# A nanobody interface with a DUF4440 domain-containing protein

Target, the DUF4440 domain-containing protein from Halioxenophilus aromaticivorans: MVQQVINAVEVATNQLDPHALGAMMADDVVIELNINMLGQQQVVSPNKDEYIEVLSQAWTHFEGYQYQRTETDIDLHEDRAVVRAKVRESMVINGQKVAGTSSEEVEIRLVGGEPKITHVVGFSSL

Starting nanobody: EVQLVESGGGLVQAGGSLRLSCVASGITNSLYFMAWYRQPPGNERDWVATIFLSSTNYADSVKGRFTVSRDNAKNTLYLQMNSLEPEDTATYYCWDYLLQIWGQGTLVTVSS

A model of the two together, with the target as the first chain:
């Protein structure tokens, strides 16, 4: 079940499919994104709808997008799983290649009998 | 092709005000995660302000004097600069974090 969610997220992200990504997330998911903006740290916490909308708009401008987990650690608990990953991504925007790395910590729980992402903590250096 | 174009820079006396604009083309409903930077003459670019959706954050040196706002219908990001000081003299750039693109910059000169 946990691996199915991880795989579904990777497929949805590589396909730039915000609807498929949102299907793996709880409606009340808690999101915290730690962004390094040229040495300036920013923390942003969109709700699910905001997160999906922001991605859906940005993704319309990406070409040749690749998202790959390079390290994955899964920690199973009685009522949840915690997945930690390092990610490499690359794309072409305005004819320019952009590449970066990030790390993420994701909590997965059963919501209505289905495995859903309930918490995301991300760290990005794009 | 996505482009960001700044405007509204110019010469102003200390204590004055200017409003900078950053117009995006090739995008609709996209100015969700934007920043203003400035580059003083002979120096590195310094962060000024960030806007993410409805949240804003400012460098300490400009808090209370500068305000970022966005008009999605016009695909335009604004920087309202009040109580300008000579130290605010710089070329001001807008930056789209999600797309990793810069505008060309607009020069602001604050005379004493």
């Amino acid at each position: 079940m946990v691996q199915q969610v991880i795989n579904a997220v990777e497929v949805a992200t590589n396909q730039l499919d915000p609807h498929a990504l949102g299907a793996m997330m709880a409606d009340d998911v808690v999101i915290e994104l730690n962004i390094n903006m040229l040495g300036q740290q920013q923390v942003v916490s969109p709700n699910k709808d905001e997160y999906i909308e922001v991605l859906s708009q940005a993704w319309t401008h990406f070409e040749g997008y690749q998202y790959q987990r390079t390290e994955t650690d899964i920690d199973l608990h009685e009522d949840r799983a915690v997945v930690r990953a390092k990610v490499r991504e690359s794309m072409v925007i305005n004819g320019q290649k952009v590449a970066g790395t990030s790390s993420e910590e994701v909590e997965i729980r059963l919501v209505g009998g289905e495995p859903k992402i309930t918490h995301v903590v991300g760290f990005s250096s794009l | 092709e996505v482009q960001l174009v700044e405007s509204g820079g110019g010469l102003v006396q200390a204590g004055g005000s200017l409003r900078l604009s950053c117009v995006a083309s090739g995008i609709t409903n996209s100015l969700y995660f934007m920043a203003w930077y400035r580059q003083p003459p002979g120096n590195e670019r310094d962060w000024v302000a960030t806007i993410f959706l409805s949240s804003t954050n400012y460098a300490d040196s400009v808090k209370g004097r500068f305000t970022v706002s966005r008009d999605n219908a016009k695909n335009t990001l604004y920087l309202q600069m009040n109580s300008l000081e000579p130290e605010d003299t710089a070329t001001y750039y807008c930056w789209d974090y999600l797309l990793q693109i810069w505008g060309q910059g607009t020069l602001v000169t604050v005379s004493s």

The site combines a helical face of the target (Glu50 to His61), a hydrophobic patch (Ile35, Met37, Leu38) beside Gln42 and Val44, and an edge around Asn94. All structures and binding outcomes here are computer predictions, not measurements.

Residues are numbered sequentially along each chain, not by an antibody scheme. Mutations are always in the binder, and each trial is compared with the reference, the best design so far.

## The CDR loops at the helical face

Trial 1 changes tyrosine 32 to leucine and glutamine 100 to methionine. In CDR1, Tyr32 hydrogen-bonds to target Glu53 and lies against Val54 and Gln57; in CDR3, Gln100 grazes target Val98 and Leu126. For this pair, predicted binding is about steady, and the reference stays. Leu32 loses the hydrogen bond, while Met100 settles against target Ile93 and Val98, so loss and gain may cancel.

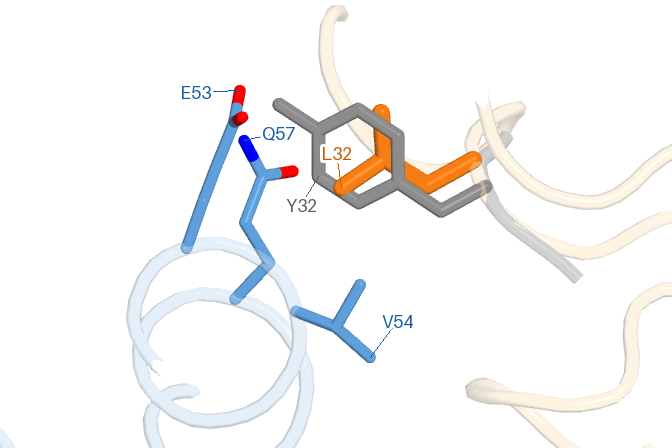
Tyrosine 32 to leucine by target Glu53, Val54 and Gln57, with the old side chain gray, the new one orange and target residues blue. Here and below, any dashes link polar atoms that lie close in one sampled model; some don't hold up in repeat predictions, and the text doesn't count them.

Trial 2 makes two changes: leucine 31 to isoleucine and asparagine 57 to lysine. Leu31 has no lasting target contact, and Asn57 in CDR2 brushes target Gln42. The predicted outcome is a decline. Ile31 is equally uninvolved, and Lys57 gains a hydrogen bond to the backbone of target Val43. Binder Val2 leaves target His61, but the contacts offer no clear explanation.

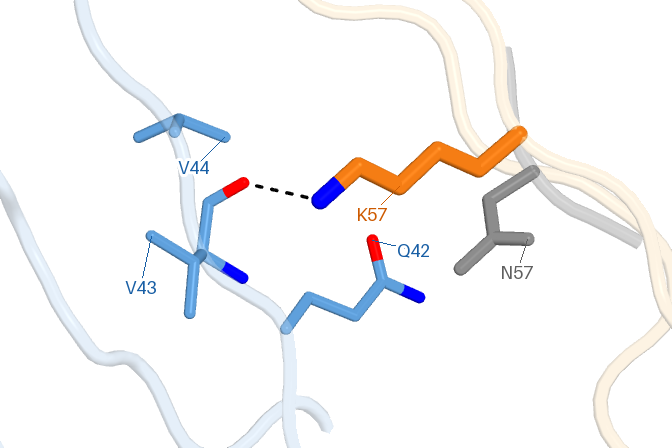
Asparagine 57 to lysine, with target Gln42, Val43 and Val44.

Trial 3 introduces asparagine 29 to aspartate and glutamine 100 to methionine. Asn29 in CDR1 only skims target Gln57, as Gln100 does Val98 and Leu126. The nanobody becomes a tighter predicted binder, and both mutations enter the reference. Asp29 rests on target Gln57 and hydrogen-bonds to His61, a natural partner for a carboxylate. Met100 fits against target Met37, Ile93 and Val98. Either or both could account for the gain.

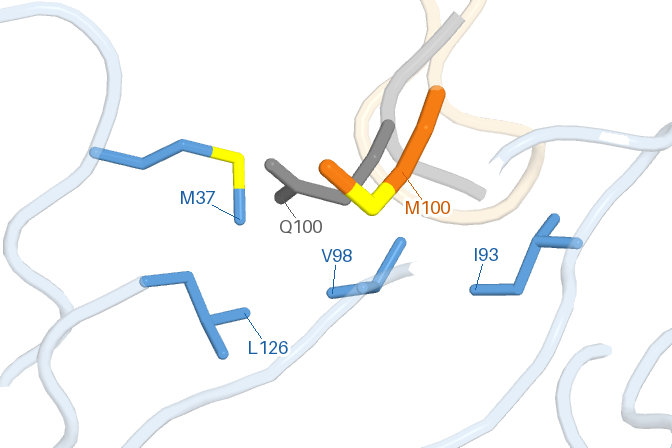
Glutamine 100 to methionine, with target Met37, Ile93, Val98 and Leu126.

Trial 4 changes aspartate 29 to histidine and tyrosine 97 to asparagine. Asp29 holds target Gln57 and His61, and Tyr97 in CDR3 leans on target Met37. Predicted binding is lower. His29 keeps Gln57 but loses His61, and Asn97 offers Met37 a smaller, more polar surface. Both changes plausibly cost something.

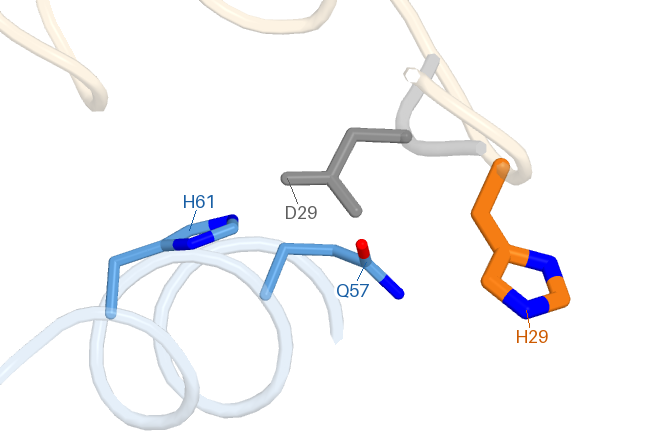
Aspartate 29 to histidine, with target Gln57 and His61.

Trial 5 makes three changes: leucine 53 to isoleucine, tyrosine 97 to phenylalanine and leucine 99 to valine. Leu53 in CDR2 touches target Glu50 and Val54, and Tyr97 touches Met37. Leu99 in CDR3 lies on target His61, with a backbone hydrogen bond to Asn94. The result is a predicted decline. The new side chains keep these neighbors, but Val99 lacks the backbone bond and Asp29 loses its bond to His61. Even conservative swaps may disturb nearby polar contacts.

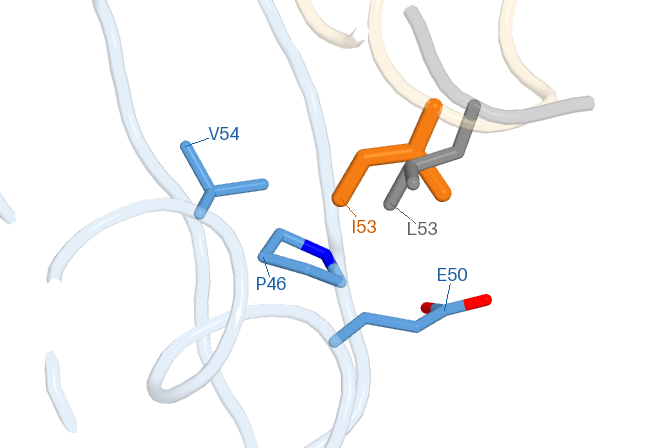
Leucine 53 to isoleucine, with target Pro46, Glu50 and Val54.

## CDR3 and the edge around target Asn94

Trial 6 introduces serine 30 to glycine and isoleucine 101 to tyrosine. The backbone of Ser30 hydrogen-bonds to target Gln57, and Ile101 sits against target Asn94. The design becomes a weaker binder in the model. Gly30 makes no lasting contact, Tyr101 hardly reaches Asn94, and Asp29 loses its bond to target His61. Glycine may leave CDR1 too flexible, though its effect is not isolated.

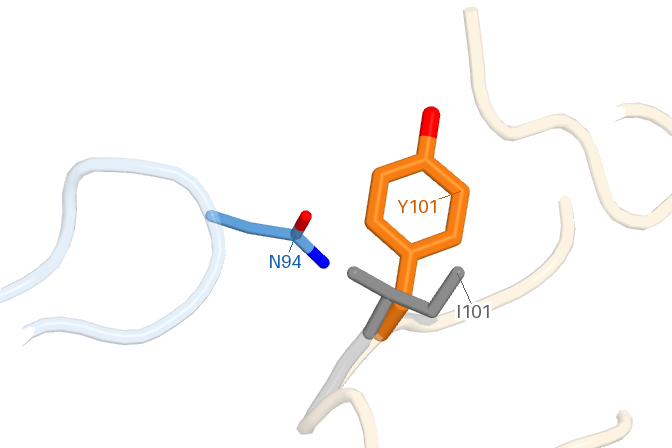
Isoleucine 101 to tyrosine, with target Asn94.

Trial 7 changes tyrosine 32 to threonine, leucine 99 to asparagine and methionine 100 to tyrosine. On the target, Tyr32 covers Glu53, Val54 and Gln57, Leu99 meets His61 and Asn94, and Met100 meets Met37, Ile93 and Val98. For this set, predicted binding is lower. Asn99 and Tyr100 keep those partners, and Tyr100 adds a backbone bond to target Gln96. Thr32 makes only a hydrogen bond to Gln57, so reduced packing on the helical face is one possible cause.

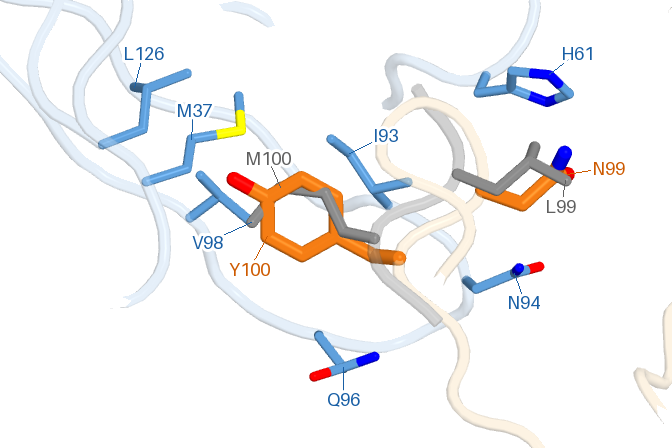
Methionine 100 to tyrosine and leucine 99 to asparagine, with target Met37, His61, Ile93, Asn94, Gln96, Val98 and Leu126.

Trial 8 changes two CDR3 residues: tryptophan 95 to tyrosine and leucine 99 to histidine. Trp95 covers target Met37 and Leu38, and Leu99 contacts His61 and Asn94. The predicted outcome is a steep decline. Tyr95 retains only Leu38, His99 adds a hydrogen bond to His61, and binder Leu98 leaves target Val54. A polar ring may suit position 99 poorly despite its new bond, but the pair cannot be separated here.

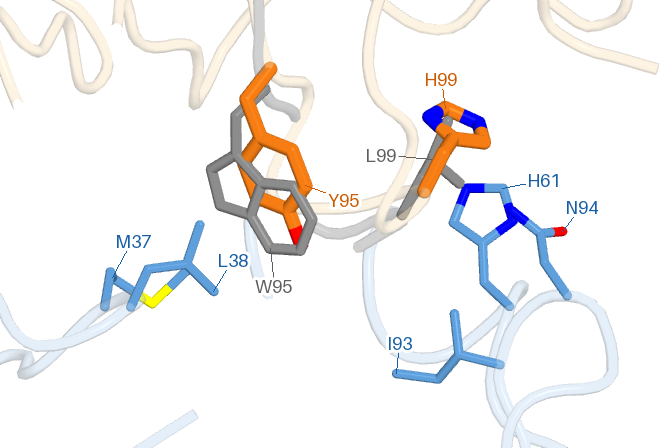
Leucine 99 to histidine and tryptophan 95 to tyrosine, with target Met37, Leu38, His61, Ile93 and Asn94.

Trial 9 introduces leucine 31 to isoleucine, leucine 53 to glycine and methionine 100 to glutamine. Leu31 makes no lasting contact, Leu53 lies on target Glu50 and Val54, and Met100 on Met37, Ile93 and Val98. The nanobody becomes a much weaker predicted binder, and its pose shifts. Gly53 scarcely reaches Val54, and Gln100 only grazes target Val98 and Leu126. Removing hydrophobic support at separate parts of the site probably lets the binder slide.

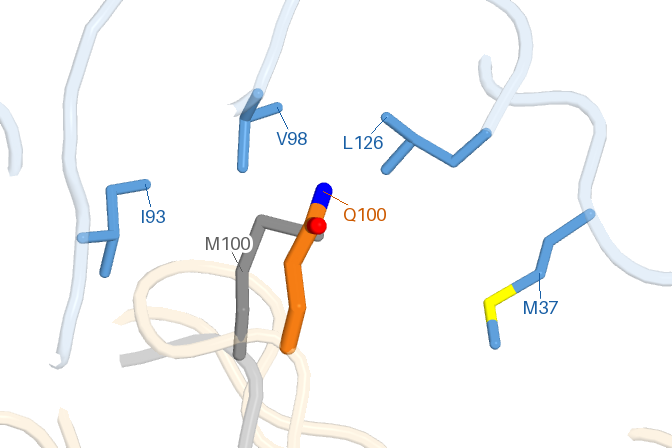
Methionine 100 to glutamine, with target Met37, Ile93, Val98 and Leu126.

## CDR2 and the area around target Glu50

Trial 10 changes aspartate 29 to serine, leucine 53 to phenylalanine and tyrosine 97 to phenylalanine. Their target partners are Gln57 and His61 for Asp29, Glu50 and Val54 for Leu53, and Met37 for Tyr97. Predicted binding is far lower. Ser29 loses its hold on the target, Phe53 spreads onto target Glu53, and Phe97 stays on Met37. The lost aspartate contacts and a bulky ring beside the helix are both suspects.

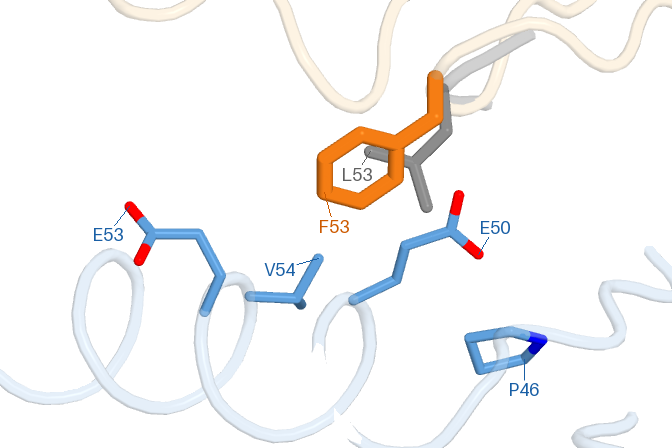
Leucine 53 to phenylalanine, with target Pro46, Glu50, Glu53 and Val54.

Trial 11 makes three changes in CDR2: leucine 53 to valine, serine 55 to threonine and asparagine 57 to leucine. Leu53 touches target Glu50 and Val54, Ser55 has no regular partner, and Asn57 brushes target Gln42. The predicted outcome is an improvement, and all three join the reference. Val53 keeps only Glu50, Thr55 grazes target Val44, and Leu57 packs against Gln42. Binder Ser54 now hydrogen-bonds to Glu50, and binder Tyr97 to Gln42. The compact valine may let the loop settle, though the credit belongs to the set.

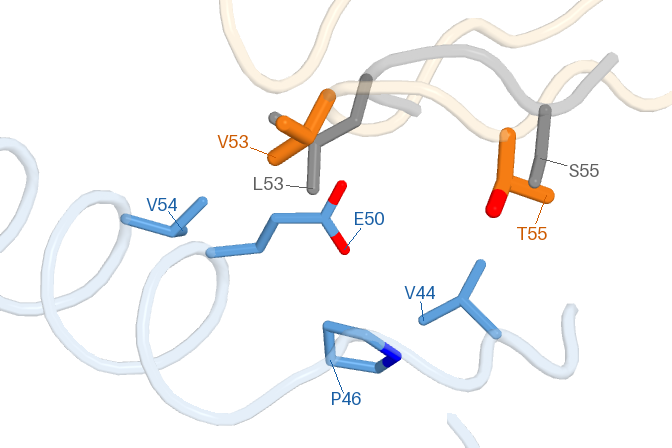
Leucine 53 to valine and serine 55 to threonine, with target Val44, Pro46, Glu50 and Val54.

Trial 12 introduces leucine 98 to glutamate and leucine 99 to phenylalanine, both in CDR3. Leu98 rests on target Ala58, and Leu99 on target His61. The design is predicted to bind neither more tightly nor more weakly, so the reference stands. Glu98 keeps Ala58 and hydrogen-bonds to target Gln57, while Phe99 stays on His61. Lost packing elsewhere, on target Gln42 and Leu38, may offset the new bond.

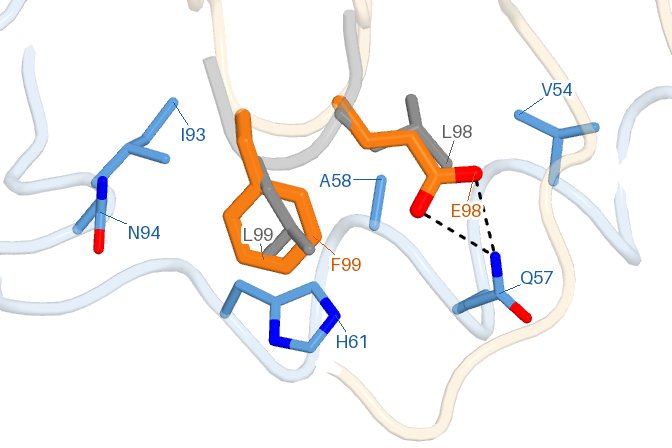
Leucine 98 to glutamate and leucine 99 to phenylalanine, with target Val54, Gln57, Ala58, His61, Ile93 and Asn94.

Trial 13 changes aspartate 29 to glycine, serine 30 to arginine and valine 53 to leucine. Asp29 contacts target Gln57 and His61, Ser30 now only skims Gln57, and Val53 touches target Glu50. For these mutations, predicted binding is lower. Gly29 loses His61, while Arg30 bonds to Gln57 through its backbone. Leu53 regains target Val54, but binder Ser54 loses its bond to Glu50. The lost side-chain hydrogen bonds probably outweigh the gains.

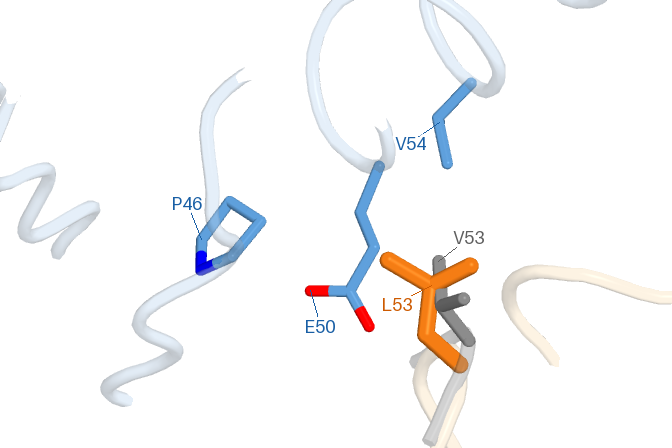
Valine 53 to leucine, with target Pro46, Glu50 and Val54.

## Aromatic residues around the hydrophobic patch

Trial 14 makes two changes: phenylalanine 33 to tyrosine and serine 54 to arginine. Phe33 in CDR1 lies on target Ile35, and Ser54 hydrogen-bonds to target Glu50. The predicted outcome is essentially no change, and neither is kept. Tyr33 adds a hydrogen bond to target Gln42, and Arg54 forms a salt bridge with Glu50. Such bonds may only repay the cost of displacing water from polar groups.

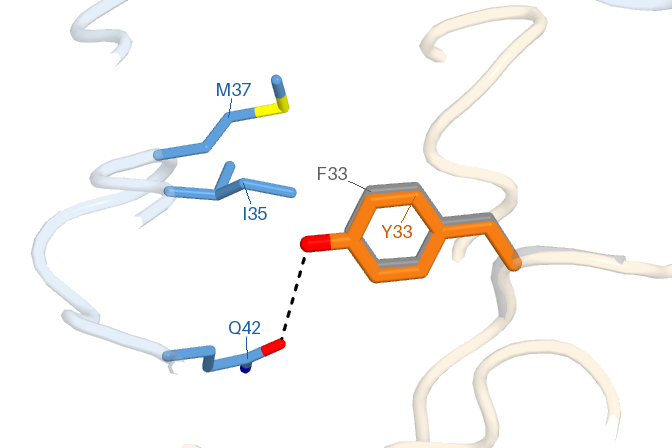
Phenylalanine 33 to tyrosine, with target Ile35, Met37 and Gln42.

Trial 15 introduces tyrosine 32 to leucine and tryptophan 95 to tyrosine. Tyr32 packs against target Glu53, Val54 and Gln57, and Trp95 against target Leu38. The nanobody becomes a tighter predicted binder and the new reference. Both replacements keep those partners, while binder Phe33 gains target Met37 and binder Trp47 gains Gln42.

Each mutation appeared earlier without a gain, in trials 1 and 8, so context seems to matter. Here Tyr32 has already lost its bond to Glu53, and Trp95 its contact with Met37, which may make smaller side chains affordable.

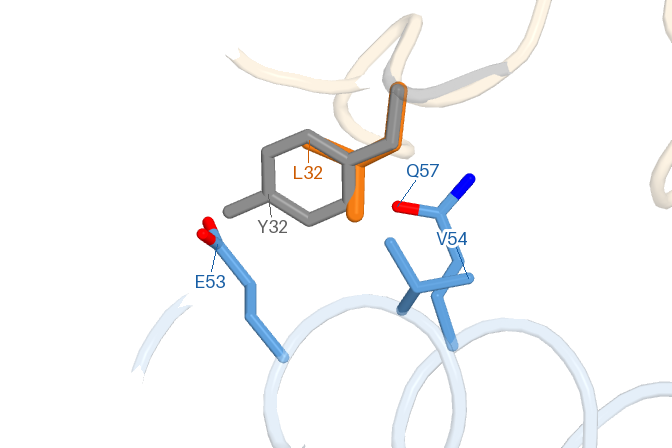
Tyrosine 32 to leucine, with target Glu53, Val54 and Gln57.

Trial 16 changes phenylalanine 33 to tyrosine and phenylalanine 52 to valine. Phe33 covers target Ile35 and Met37, and Phe52 in CDR2 spans target Val44, Pro46 and Val54. Predicted binding is lower, and the reference stays. Tyr33 only grazes its neighbors, and Val52 reaches just Val44. Since Tyr33 was tolerated in trial 14, losing the ring at 52 is the likelier cause, though the background differs.

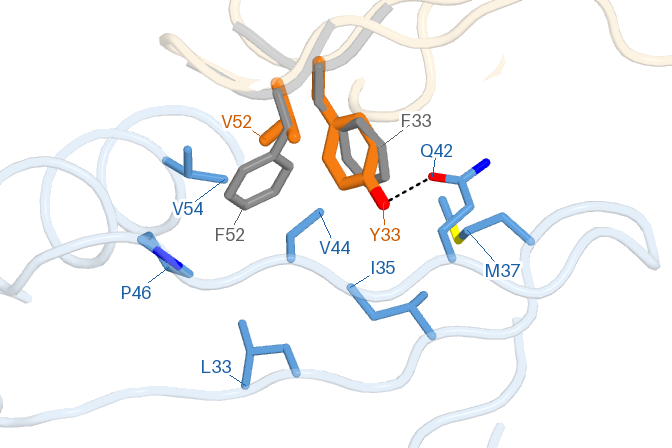
Phenylalanine 52 to valine and phenylalanine 33 to tyrosine, with target Leu33, Ile35, Met37, Gln42, Val44, Pro46 and Val54.

## The whole interface

The best design comes from trial 15 and carries Asp29, Leu32, Val53, Thr55, Leu57, Tyr95 and Met100. Its interface is modelled with confidence, and its predicted binding is far better than that of the starting nanobody.

Final sequence: EVQLVESGGGLVQAGGSLRLSCVASGITDSLLFMAWYRQPPGNERDWVATIFVSTTLYADSVKGRFTVSRDNAKNTLYLQMNSLEPEDTATYYCYDYLLMIWGQGTLVTVSS

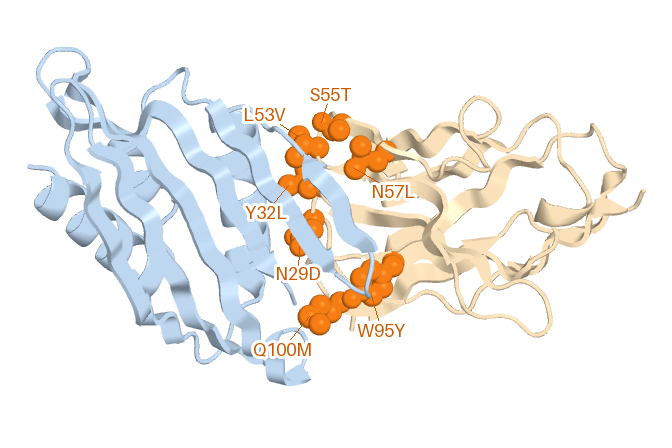
The final complex, with the target pale blue, the binder pale orange and side chains that differ from the start as orange spheres.

The predictions favor broad hydrophobic cover of the target's patch. Binder Phe33, Tyr37, Tyr95, Tyr97 and Trp102 share target Ile35, Met37 and Leu38, while Phe52 bridges Val44, Pro46 and Val54. Binder Trp47, Thr50, Leu57 and Tyr97 surround target Gln42, and Met100 supplies a flexible nonpolar chain for target Ile93 and Val98.

Along the helical face, they favor aspartate at binder position 29 for target His61, leucine at 32, a compact valine at 53 and a hydrogen-bond donor at 54 for target Glu50. Position 99 appears to suit leucine or phenylalanine.

Because mutations came in groups, the cautions are inferences. Designs fare worse in the model when they replace Asp29 or Tyr97, shrink Phe52, put glycine or phenylalanine at 53, or put a polar residue at 99 or 100. An added hydrogen bond or salt bridge does not by itself signal better predicted binding.